# Substitutions in a nanobody against a Streptococcus intermedius DUF5082 protein

The binder covers a helical surface of a DUF5082 family protein from Streptococcus intermedius. Acidic and basic side chains lie there alongside leucines, alanines and other nonpolar residues.

Target sequence: MSKDTDYYRAAANQAKARAQALESEKKQVQGELERLEAARKKLAKEIESYSRFKKSVDKIGSDTDKTKFHGNVRSKFDTKLSSIGTKMNSFQNSQEANLSKLDLEIAAKKLKVFDLAGAIGSAWQSFSDFMASIF

The binder is a nanobody, whose framework carries three variable loops, CDR1, CDR2 and CDR3.

Starting sequence: QVQLQESGGGLVQAGGSLRLSCAASGSIFSSNMMGWYRQAPGKQRELLASIRSNGFSNYADSVKDRFTISRDNAKNTVYLQINSLKPEDTAVYYCNSLNDTPNGGIDLYWGQGTQVTVSS

Modelled complex:
């Protein structure tokens, strides 16, 4: 029984086990990435819809004829529109912040997948090198 | 294909400043977010700052008082002003771009990196 053959076989088995563990981790991260990308699609559509709605609300103030609607009642109307506009801007900024966080998380997962692919390749190369040393 | 070209790196004394630039070229530039990362030898690439096309920006806590990200959408260029540099800021600095796709996803592009070396 060759001591060198036993060493290279054990090292090959460790490299294979490492490669398989990394492949499992990569698959998990890819699943997480798919879920994040699906959530991103939904959020992007919601942001677009809200932006169109906000534009419609913004036009109310500019489309209202001041010569026919003025005085104290007009002043209260304009104050309410300004308050609504401020709240809509705040919500829009919150949605954009959430999209930013999501996009950063997606970028981090994509980078992790890239790093894992490199590590998997290295582990399989180690396996191949140890196996070649047996034969 | 989007190509990203970083520039502005180099050797600088501790306490000094650099302005990094990243110009995007290639097909229609539709980036919703560009970012700056760095990677020191033996370490993972870390996010420093990001900026959306509408100007919203985020910073890592470790750098938010010293680094400033800005963006010129007309030039498809993002900048990172890095001030009060310390030897521990020595790294390769990368920019990236996250571009919207027609199906509501994003594509990620990386630059080649620019070396920043801070001497004591």
């Amino acid at each position: 029984m060759s001591k060198d053959t036993d060493y290279y076989r054990a090292a090959a088995n460790q490299a294979k086990a490492r490669a398989q563990a990394l492949e499992s981790e990569k698959k998990q991260v890819q699943g997480e990435l798919e879920r994040l990308e699906a959530a991103r699609k939904k959020l992007a559509k919601e942001i677009e819809s809200y932006s169109r709605f906000k534009k419609s609300v913004d036009k109310i103030g500019s489309d209202t004829d001041k010569t026919k609607f003025h005085g104290n009642v007009r002043s209260k109307f304009d104050t309410k529109l300004s308050s609504i506009g401020t709240k809509m801007n705040s919500f829009q900024n919150s949605q954009e912040a959430n999209l930013s966080k999501l996009d950063l998380e997606i970028a981090a997962k994509k980078l992790k997948v890239f790093d894992l692919a490199g590590a998997i390749g290295s582990a399989w190369q180690s396996f191949s090198d140890f196996m070649a040393s047996i034969f | 294909q989007v190509q990203l070209q970083e520039s502005g790196g180099g050797l600088v004394q501790a306490g000094g400043s650099l302005r990094l630039s990243c110009a995007a070229s290639g097909s229609i530039f539709s980036s919703n977010m560009m970012g700056w990362y760095r990677q020191a030898p033996g370490k993972q690439r870390e996010l420093l700052a990001s900026i959306r096309s509408n100007g919203f920006s985020n910073y890592a806590d470790s750098v938010k008082d010293r680094f400033t990200i800005s963006r010129d959408n007309a030039k498809n260029t993002v900048y990172l002003q890095i001030n009060s540099l310390k030897p521990e800021d020595t790294a390769v600095y990368y920019c990236n771009s996250l571009n919207d796709t027609p199906n509501g996803g994003i594509d990620l592009y990386w630059g080649q990196g620019t070396q920043v070396t801070v001497s004591s």

Numbering runs sequentially along each chain and follows no antibody scheme. Every structure here, and every gain, loss or lack of effect, is computed rather than measured. Each trial is compared with the running best, initially the starting design.

## Trial 1: aspartate 100 to glycine, glycine 104 to serine

With these CDR3 substitutions, the nanobody is predicted to bind much more weakly. Beforehand, binder Asp100 forms a salt bridge with target Arg40, and binder Gly104 makes a backbone hydrogen bond to it. The variant cannot be placed reliably, so its contacts are unknown. Glycine permits unusual backbone angles, and relocating it may reshape the loop.

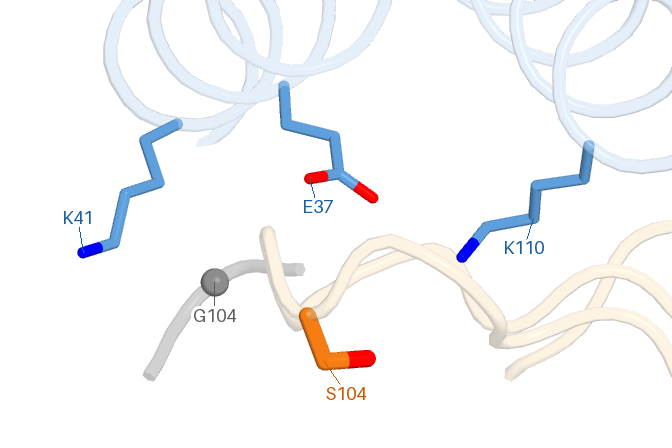
Glycine 104 to serine, overlaid on the earlier pose, with the old residue gray, the new one orange, and target Glu37, Lys41 and Lys110 blue. These views use one predicted model apiece and draw its polar contacts as dashes; some don't hold up in repeat predictions, and the text doesn't count them.

## Trial 2: asparagine 32 to tyrosine, isoleucine 106 to leucine

This pair is expected to reduce affinity. Asn32 in CDR1 only grazes target Arg40 and Asp103, while Ile106 in CDR3 rests against both and against the target's own Ile106. No dependable arrangement emerges for the variant, so contacts do not explain the loss.

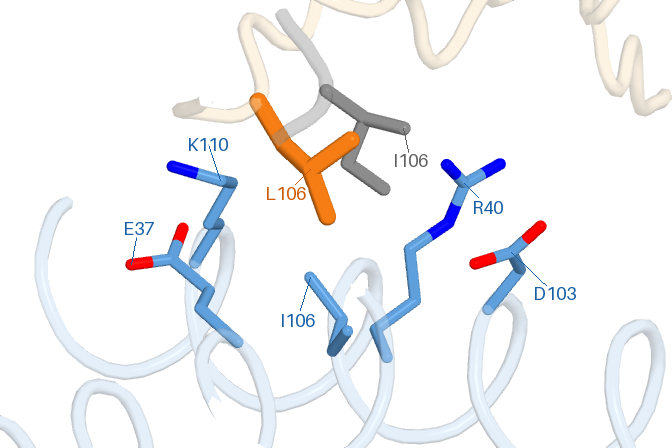
Isoleucine 106 to leucine, near target Arg40, Asp103 and Ile106.

## Trial 3: arginine 52 to valine, phenylalanine 56 to leucine

This CDR2 variant is expected to be a much weaker binder. Binder Arg52, despite the like charge of target Arg40 nearby, forms a salt bridge with target Asp103 and a hydrogen bond to target Ser100. Binder Phe56 lies against target Asn93 and Glu96. The variant's placement is uncertain, but valine can supply neither polar bond, and leucine offers less surface than phenylalanine.

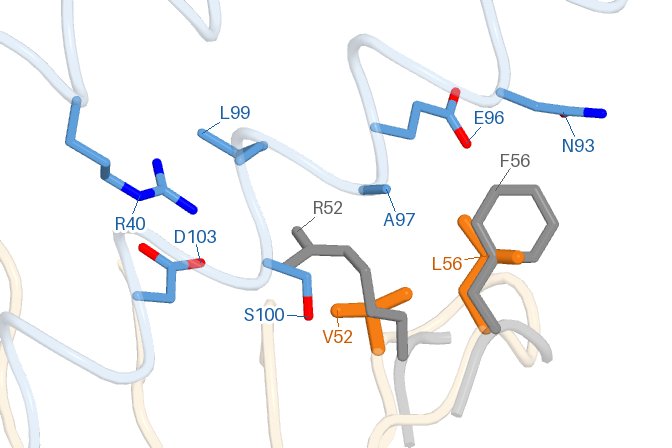
Arginine 52 to valine and phenylalanine 56 to leucine, with target Asn93, Glu96, Ser100 and Asp103.

## Trial 4: leucine 98 to phenylalanine, leucine 108 to tyrosine

Placing these aromatic residues in CDR3 is expected to reduce affinity. Binder Leu98 contacts target Asp103 and Ala107, and binder Leu108 contacts target Lys110. The variant sits differently, with its Phe98 against target Ala108 and Leu111 and its Tyr108 against target Leu104, Glu105 and Ala108. The original orientation may not accommodate both rings.

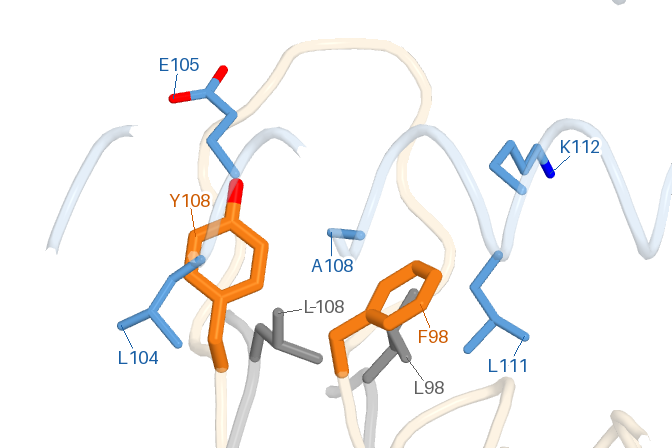
Leucine 98 to phenylalanine and leucine 108 to tyrosine, with the old binder overlaid on the new pose near target Leu104, Ala108 and Leu111.

## Trial 5: methionine 33 to threonine, arginine 52 to glutamine

The resulting nanobody is predicted to bind far more weakly. Met33 in CDR1 spans target Ser100, Asp103 and Leu104, a reach threonine probably lacks. Glutamine, being neutral, cannot reproduce the salt bridge from binder Arg52 to target Asp103. Without a reliable model of the complex, either remains a possible cause.

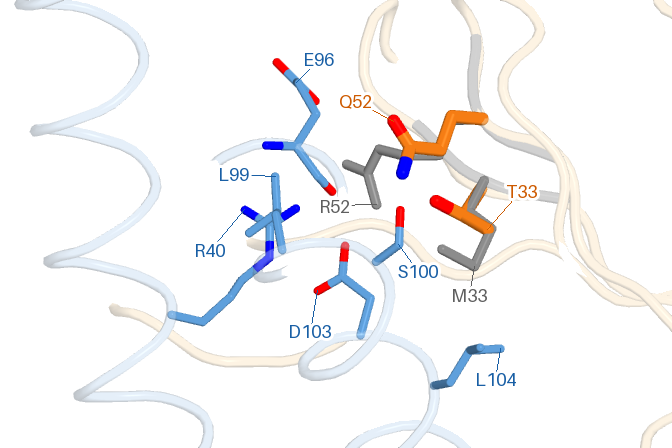
Methionine 33 to threonine and arginine 52 to glutamine, overlaid on the earlier pose near target Ser100, Asp103 and Leu104.

## Trial 6: methionine 33 to leucine, asparagine 103 to serine

This variant is predicted to bind more tightly, and both substitutions enter the running best. Binder Leu33 keeps methionine's contacts with target Ser100 and Leu104 but leaves Asp103. In CDR3, Asn103 has a backbone hydrogen bond to target Lys41, which its serine replacement only brushes. Binder Arg52 stops resting against target Ser100 but keeps their hydrogen bond.

These losses do not explain the gain. Leucine, less flexible than methionine, may cost less to hold in place, but neither substitution is tested alone.

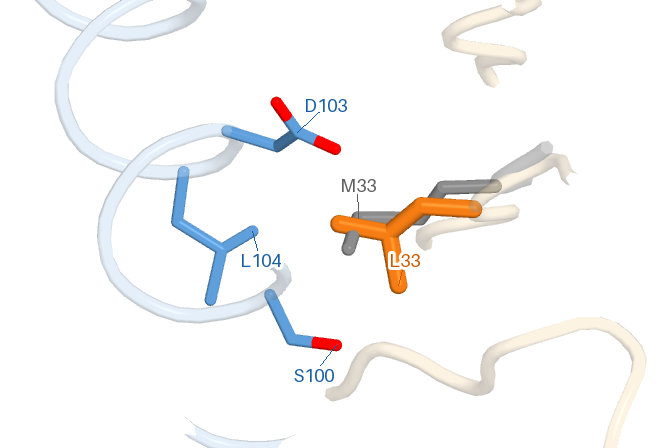
Methionine 33 to leucine, beside target Ser100, Asp103 and Leu104.

## Trial 7: serine 50 to lysine, asparagine 54 to aspartate

Adding these charges to CDR2 is expected to reduce affinity sharply. Binder Ser50 sits against target Leu104, and binder Asn54 lightly touches target Glu96. The variant finds no convincing placement. Plausibly, lysine is too long and polar beside the leucine, or aspartate repels the glutamate.

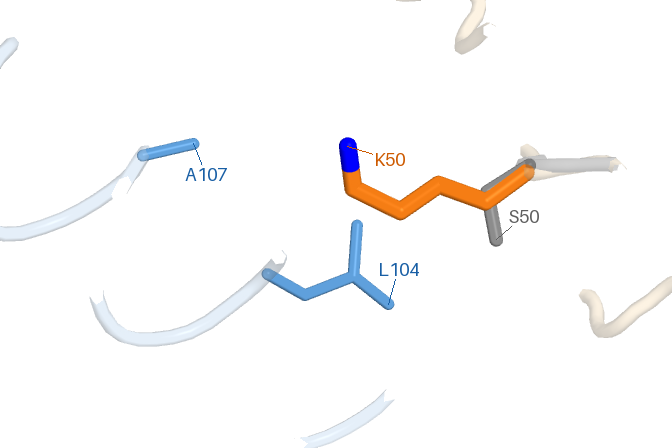
Serine 50 to lysine, overlaid on the earlier pose near target Leu104 and Ala107.

## Trial 8: serine 50 to aspartate, glycine 105 to tyrosine

Here the nanobody is expected to be a far weaker binder. Its orientation is unresolved, but binder position 50 would again bring a charge toward target Leu104, suggesting that neither sign suits this nonpolar neighbour. Alternatively, tyrosine may distort CDR3 where Gly105 makes a backbone hydrogen bond to target Arg40.

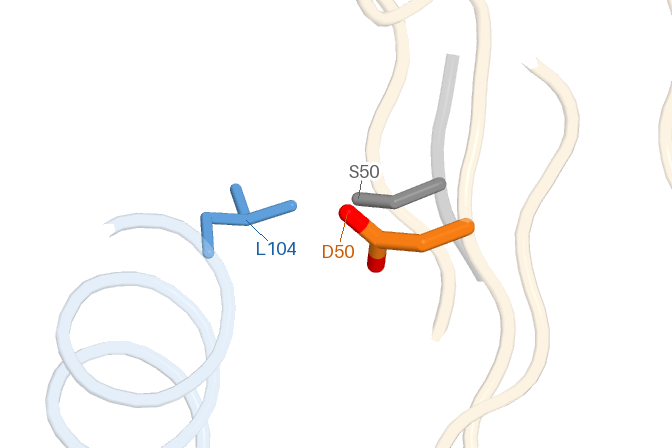
Serine 50 to aspartate, beside target Leu104.

## Trial 9: glycine 104 to serine, isoleucine 106 to leucine

This CDR3 variant is predicted to bind more weakly. Binder Ser104 loses glycine's backbone hydrogen bond to target Arg40 and finds no consistent partner. Binder Leu106 keeps target Arg40 and Ile106, leaves Asp103, and adds a backbone hydrogen bond to Lys110. Among other changes, binder Arg52 trades its hydrogen bond to target Ser100 for a salt bridge with target Glu96. Together with trial 1, this hints that binder position 104 prefers glycine.

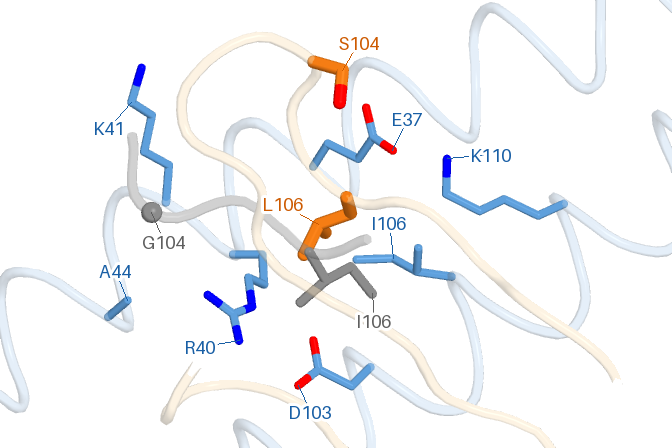
Glycine 104 to serine and isoleucine 106 to leucine, with target Arg40, Asp103, Ile106 and Lys110.

## Trial 10: leucine 33 to threonine, leucine 98 to tryptophan

Together these are expected to reduce affinity greatly. Binder Leu33 covers target Ser100 and Leu104, and binder Leu98 meets target Ala107. The new contacts cannot be established. Threonine may leave a gap beneath CDR1, or tryptophan may crowd CDR3 off the helix.

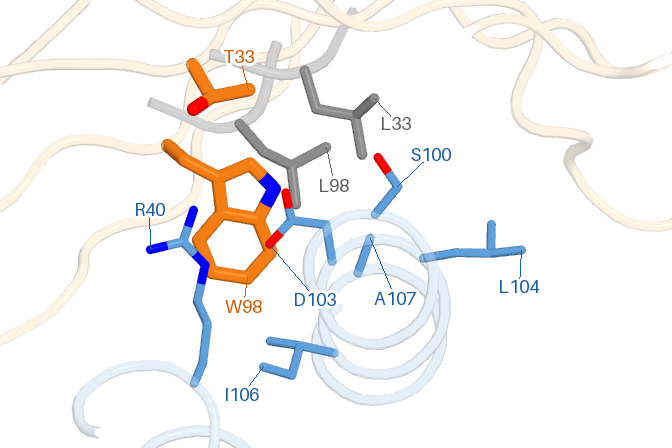
Leucine 33 to threonine and leucine 98 to tryptophan, near target Ser100, Leu104 and Ala107.

## Trial 11: leucine 33 to tyrosine, isoleucine 106 to methionine

The design is predicted to bind much more weakly. Binder Tyr33 meets target Asp103 and Leu104 but leaves Ser100. Binder Met106 keeps target Arg40, loses Asp103 and Ile106, and gains backbone hydrogen bonds to Glu37 and Lys110. In CDR2, Arg52 and Asn54 gain bonds to target Glu96, while Arg52 loses its bond to target Ser100. New bonds do not guarantee improvement, and the contacts leave the size of this loss unexplained.

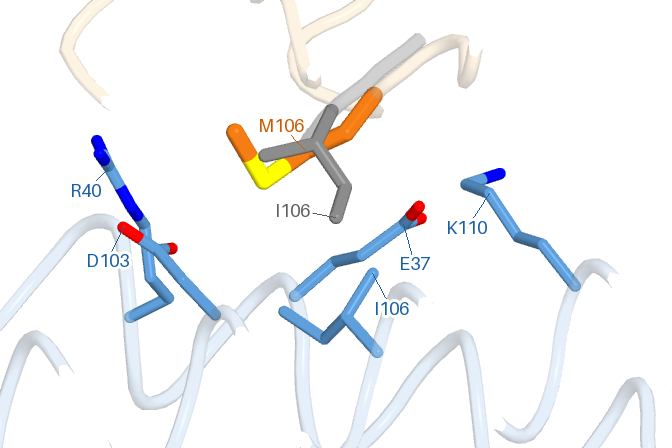
Isoleucine 106 to methionine, with the old binder overlaid on the new pose near target Glu37, Arg40 and Lys110.

## Trial 12: leucine 33 to alanine, leucine 108 to arginine

A much weaker binder is expected from this pair. No trustworthy complex results, but alanine removes most of the side chain that covers target Ser100 and Leu104. Arginine may also be repelled by target Lys110, against which binder Leu108 rests.

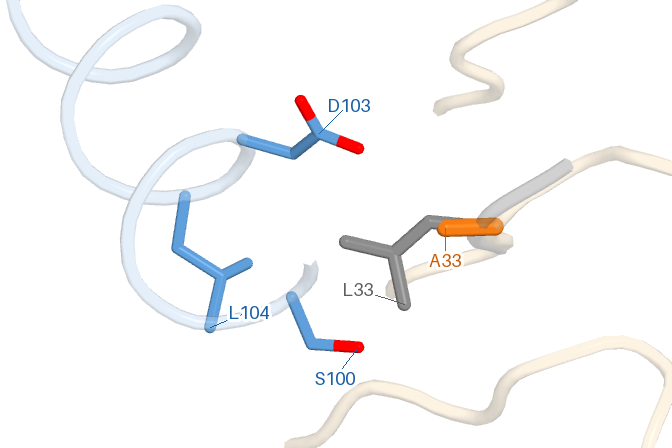
Leucine 33 to alanine, overlaid on the earlier pose near target Ser100, Asp103 and Leu104.

## Trial 13: arginine 52 to lysine, asparagine 58 to glutamine

These conservative CDR2 substitutions are expected to reduce affinity greatly. Binder Lys52 forms a salt bridge with target Glu96 but loses arginine's contacts with Leu99, Ser100 and Asp103. Binder Gln58, like the asparagine before it, only skims the target. Charge alone therefore seems insufficient at position 52, where arginine's broad, flat end can engage several partners, although glutamine may share responsibility.

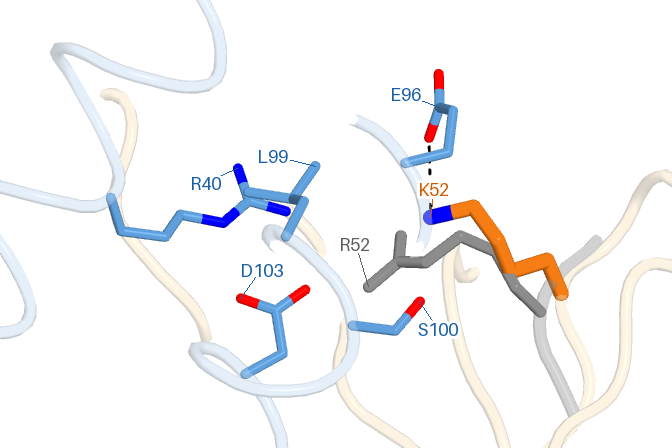
Arginine 52 to lysine, with target Glu96, Leu99, Ser100 and Asp103.

## Trial 14: asparagine 58 to alanine, leucine 98 to aspartate

This pair is expected to enhance affinity, and both substitutions join the running best. In CDR2, Ala58 settles against target Ser100 and Leu104, which asparagine scarcely reaches. In CDR3, Asp98 exchanges leucine's contact with target Ala107 for a salt bridge with target Lys110.

The nanobody also shifts. Framework Tyr37 now meets target Leu111, and framework Leu47 gains target Ala107 and Ala108. Binder Leu33 and Ser50 leave target Leu104, and binder Asp100 loses its salt bridge with target Arg40, which thus appears dispensable here. The smaller side chain, the new charge pair or both may favor this seating.

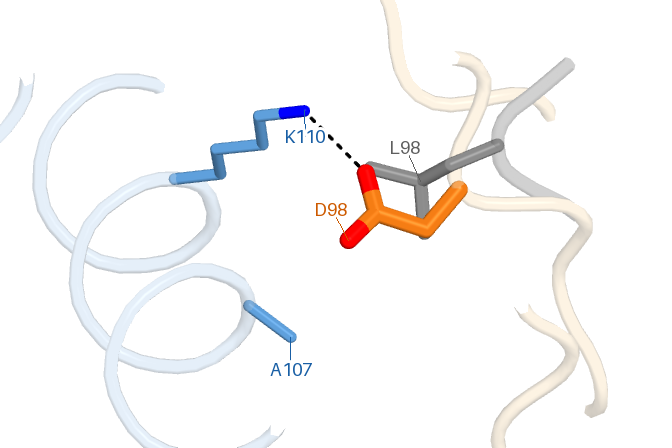
Leucine 98 to aspartate, with the old binder overlaid on the new pose near target Ala107 and Lys110.

## Trial 15: serine 57 to glycine, leucine 108 to tyrosine

Predicted affinity is essentially unchanged, so the running best stands. Binder Tyr108 keeps leucine's contacts with target Leu111 and Phe114 and adds a hydrogen bond to the Leu111 backbone. In CDR2, position 57 stays peripheral, while Phe56 gains a backbone hydrogen bond to target Ser100. Framework Arg45 loses target Leu111, perhaps offsetting these additions.

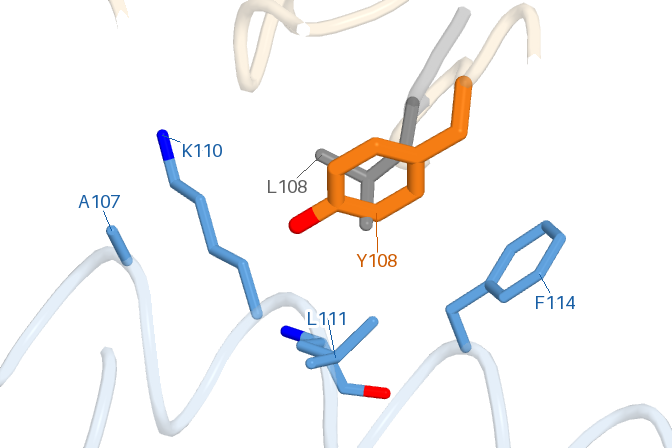
Leucine 108 to tyrosine, beside target Lys110, Leu111 and Phe114.

## Trial 16: serine 57 to proline, isoleucine 106 to leucine

The variant is predicted to bind about as tightly as the running best and is not carried forward. Binder Pro57, like serine, hardly meets target Ser100, to which binder Phe56 again gains a backbone hydrogen bond. Binder Leu106 keeps target Lys110 but exchanges target Leu33 and Val113 for Leu111, apparently an even trade of nonpolar contacts.

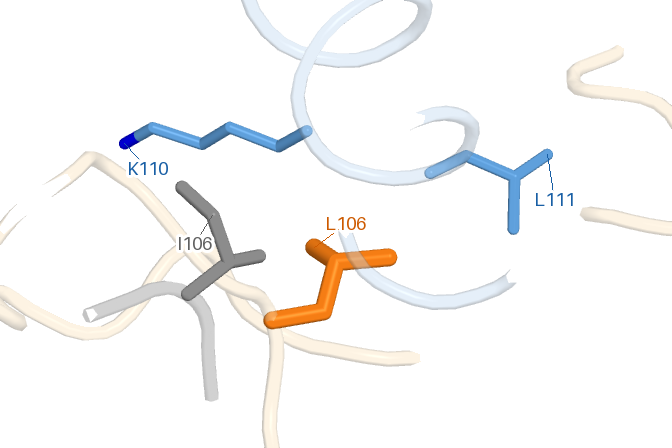
Isoleucine 106 to leucine, with the old binder overlaid on the new pose near target Lys110 and Leu111.

## The final design

The overall best comes from trial 14. It combines methionine 33 to leucine, asparagine 58 to alanine, leucine 98 to aspartate and asparagine 103 to serine. Its interface is confidently modelled, and it is expected to be a much stronger binder than the starting design.

Final sequence: QVQLQESGGGLVQAGGSLRLSCAASGSIFSSNLMGWYRQAPGKQRELLASIRSNGFSAYADSVKDRFTISRDNAKNTVYLQINSLKPEDTAVYYCNSDNDTPSGGIDLYWGQGTQVTVSS

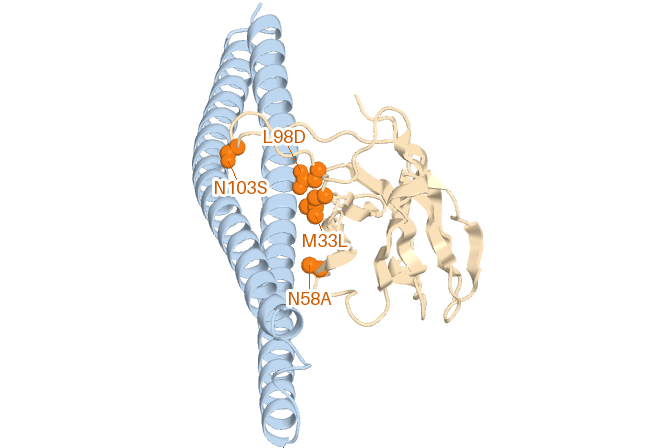
The final complex, with the target pale blue, the binder pale orange, and side chains that differ from the start as orange spheres.

## What this target wants from a binder

Because substitutions come in pairs, preferences at single positions are inferences. The predictions favor arginine at binder position 52, bridging target Glu96 and Asp103 and hydrogen bonding to target Ser100, with binder Asn54 and Phe56 also engaging Glu96. They favor a medium-sized nonpolar side chain, leucine, at binder position 33, and a small alanine at 58 together with an aspartate at 98 facing target Lys110.

Nonpolar contacts carry much of the rest. Framework Leu47 covers target Leu104, Ala107 and Ala108. Binder Tyr37, Arg45, Leu108 and Trp110 surround target Leu111, the last two also reaching target Phe114, and binder Ile106 meets target Leu33, Lys110 and Val113. In this arrangement the binder appears to tolerate glycine or proline at 57, leucine at 106 and tyrosine at 108.

The predictions argue against binders that replace Arg52, even with lysine, or that carry a charge at 50, a short or aromatic side chain at 33, an aromatic ring at 98, or substitutes for Gly104 and Gly105.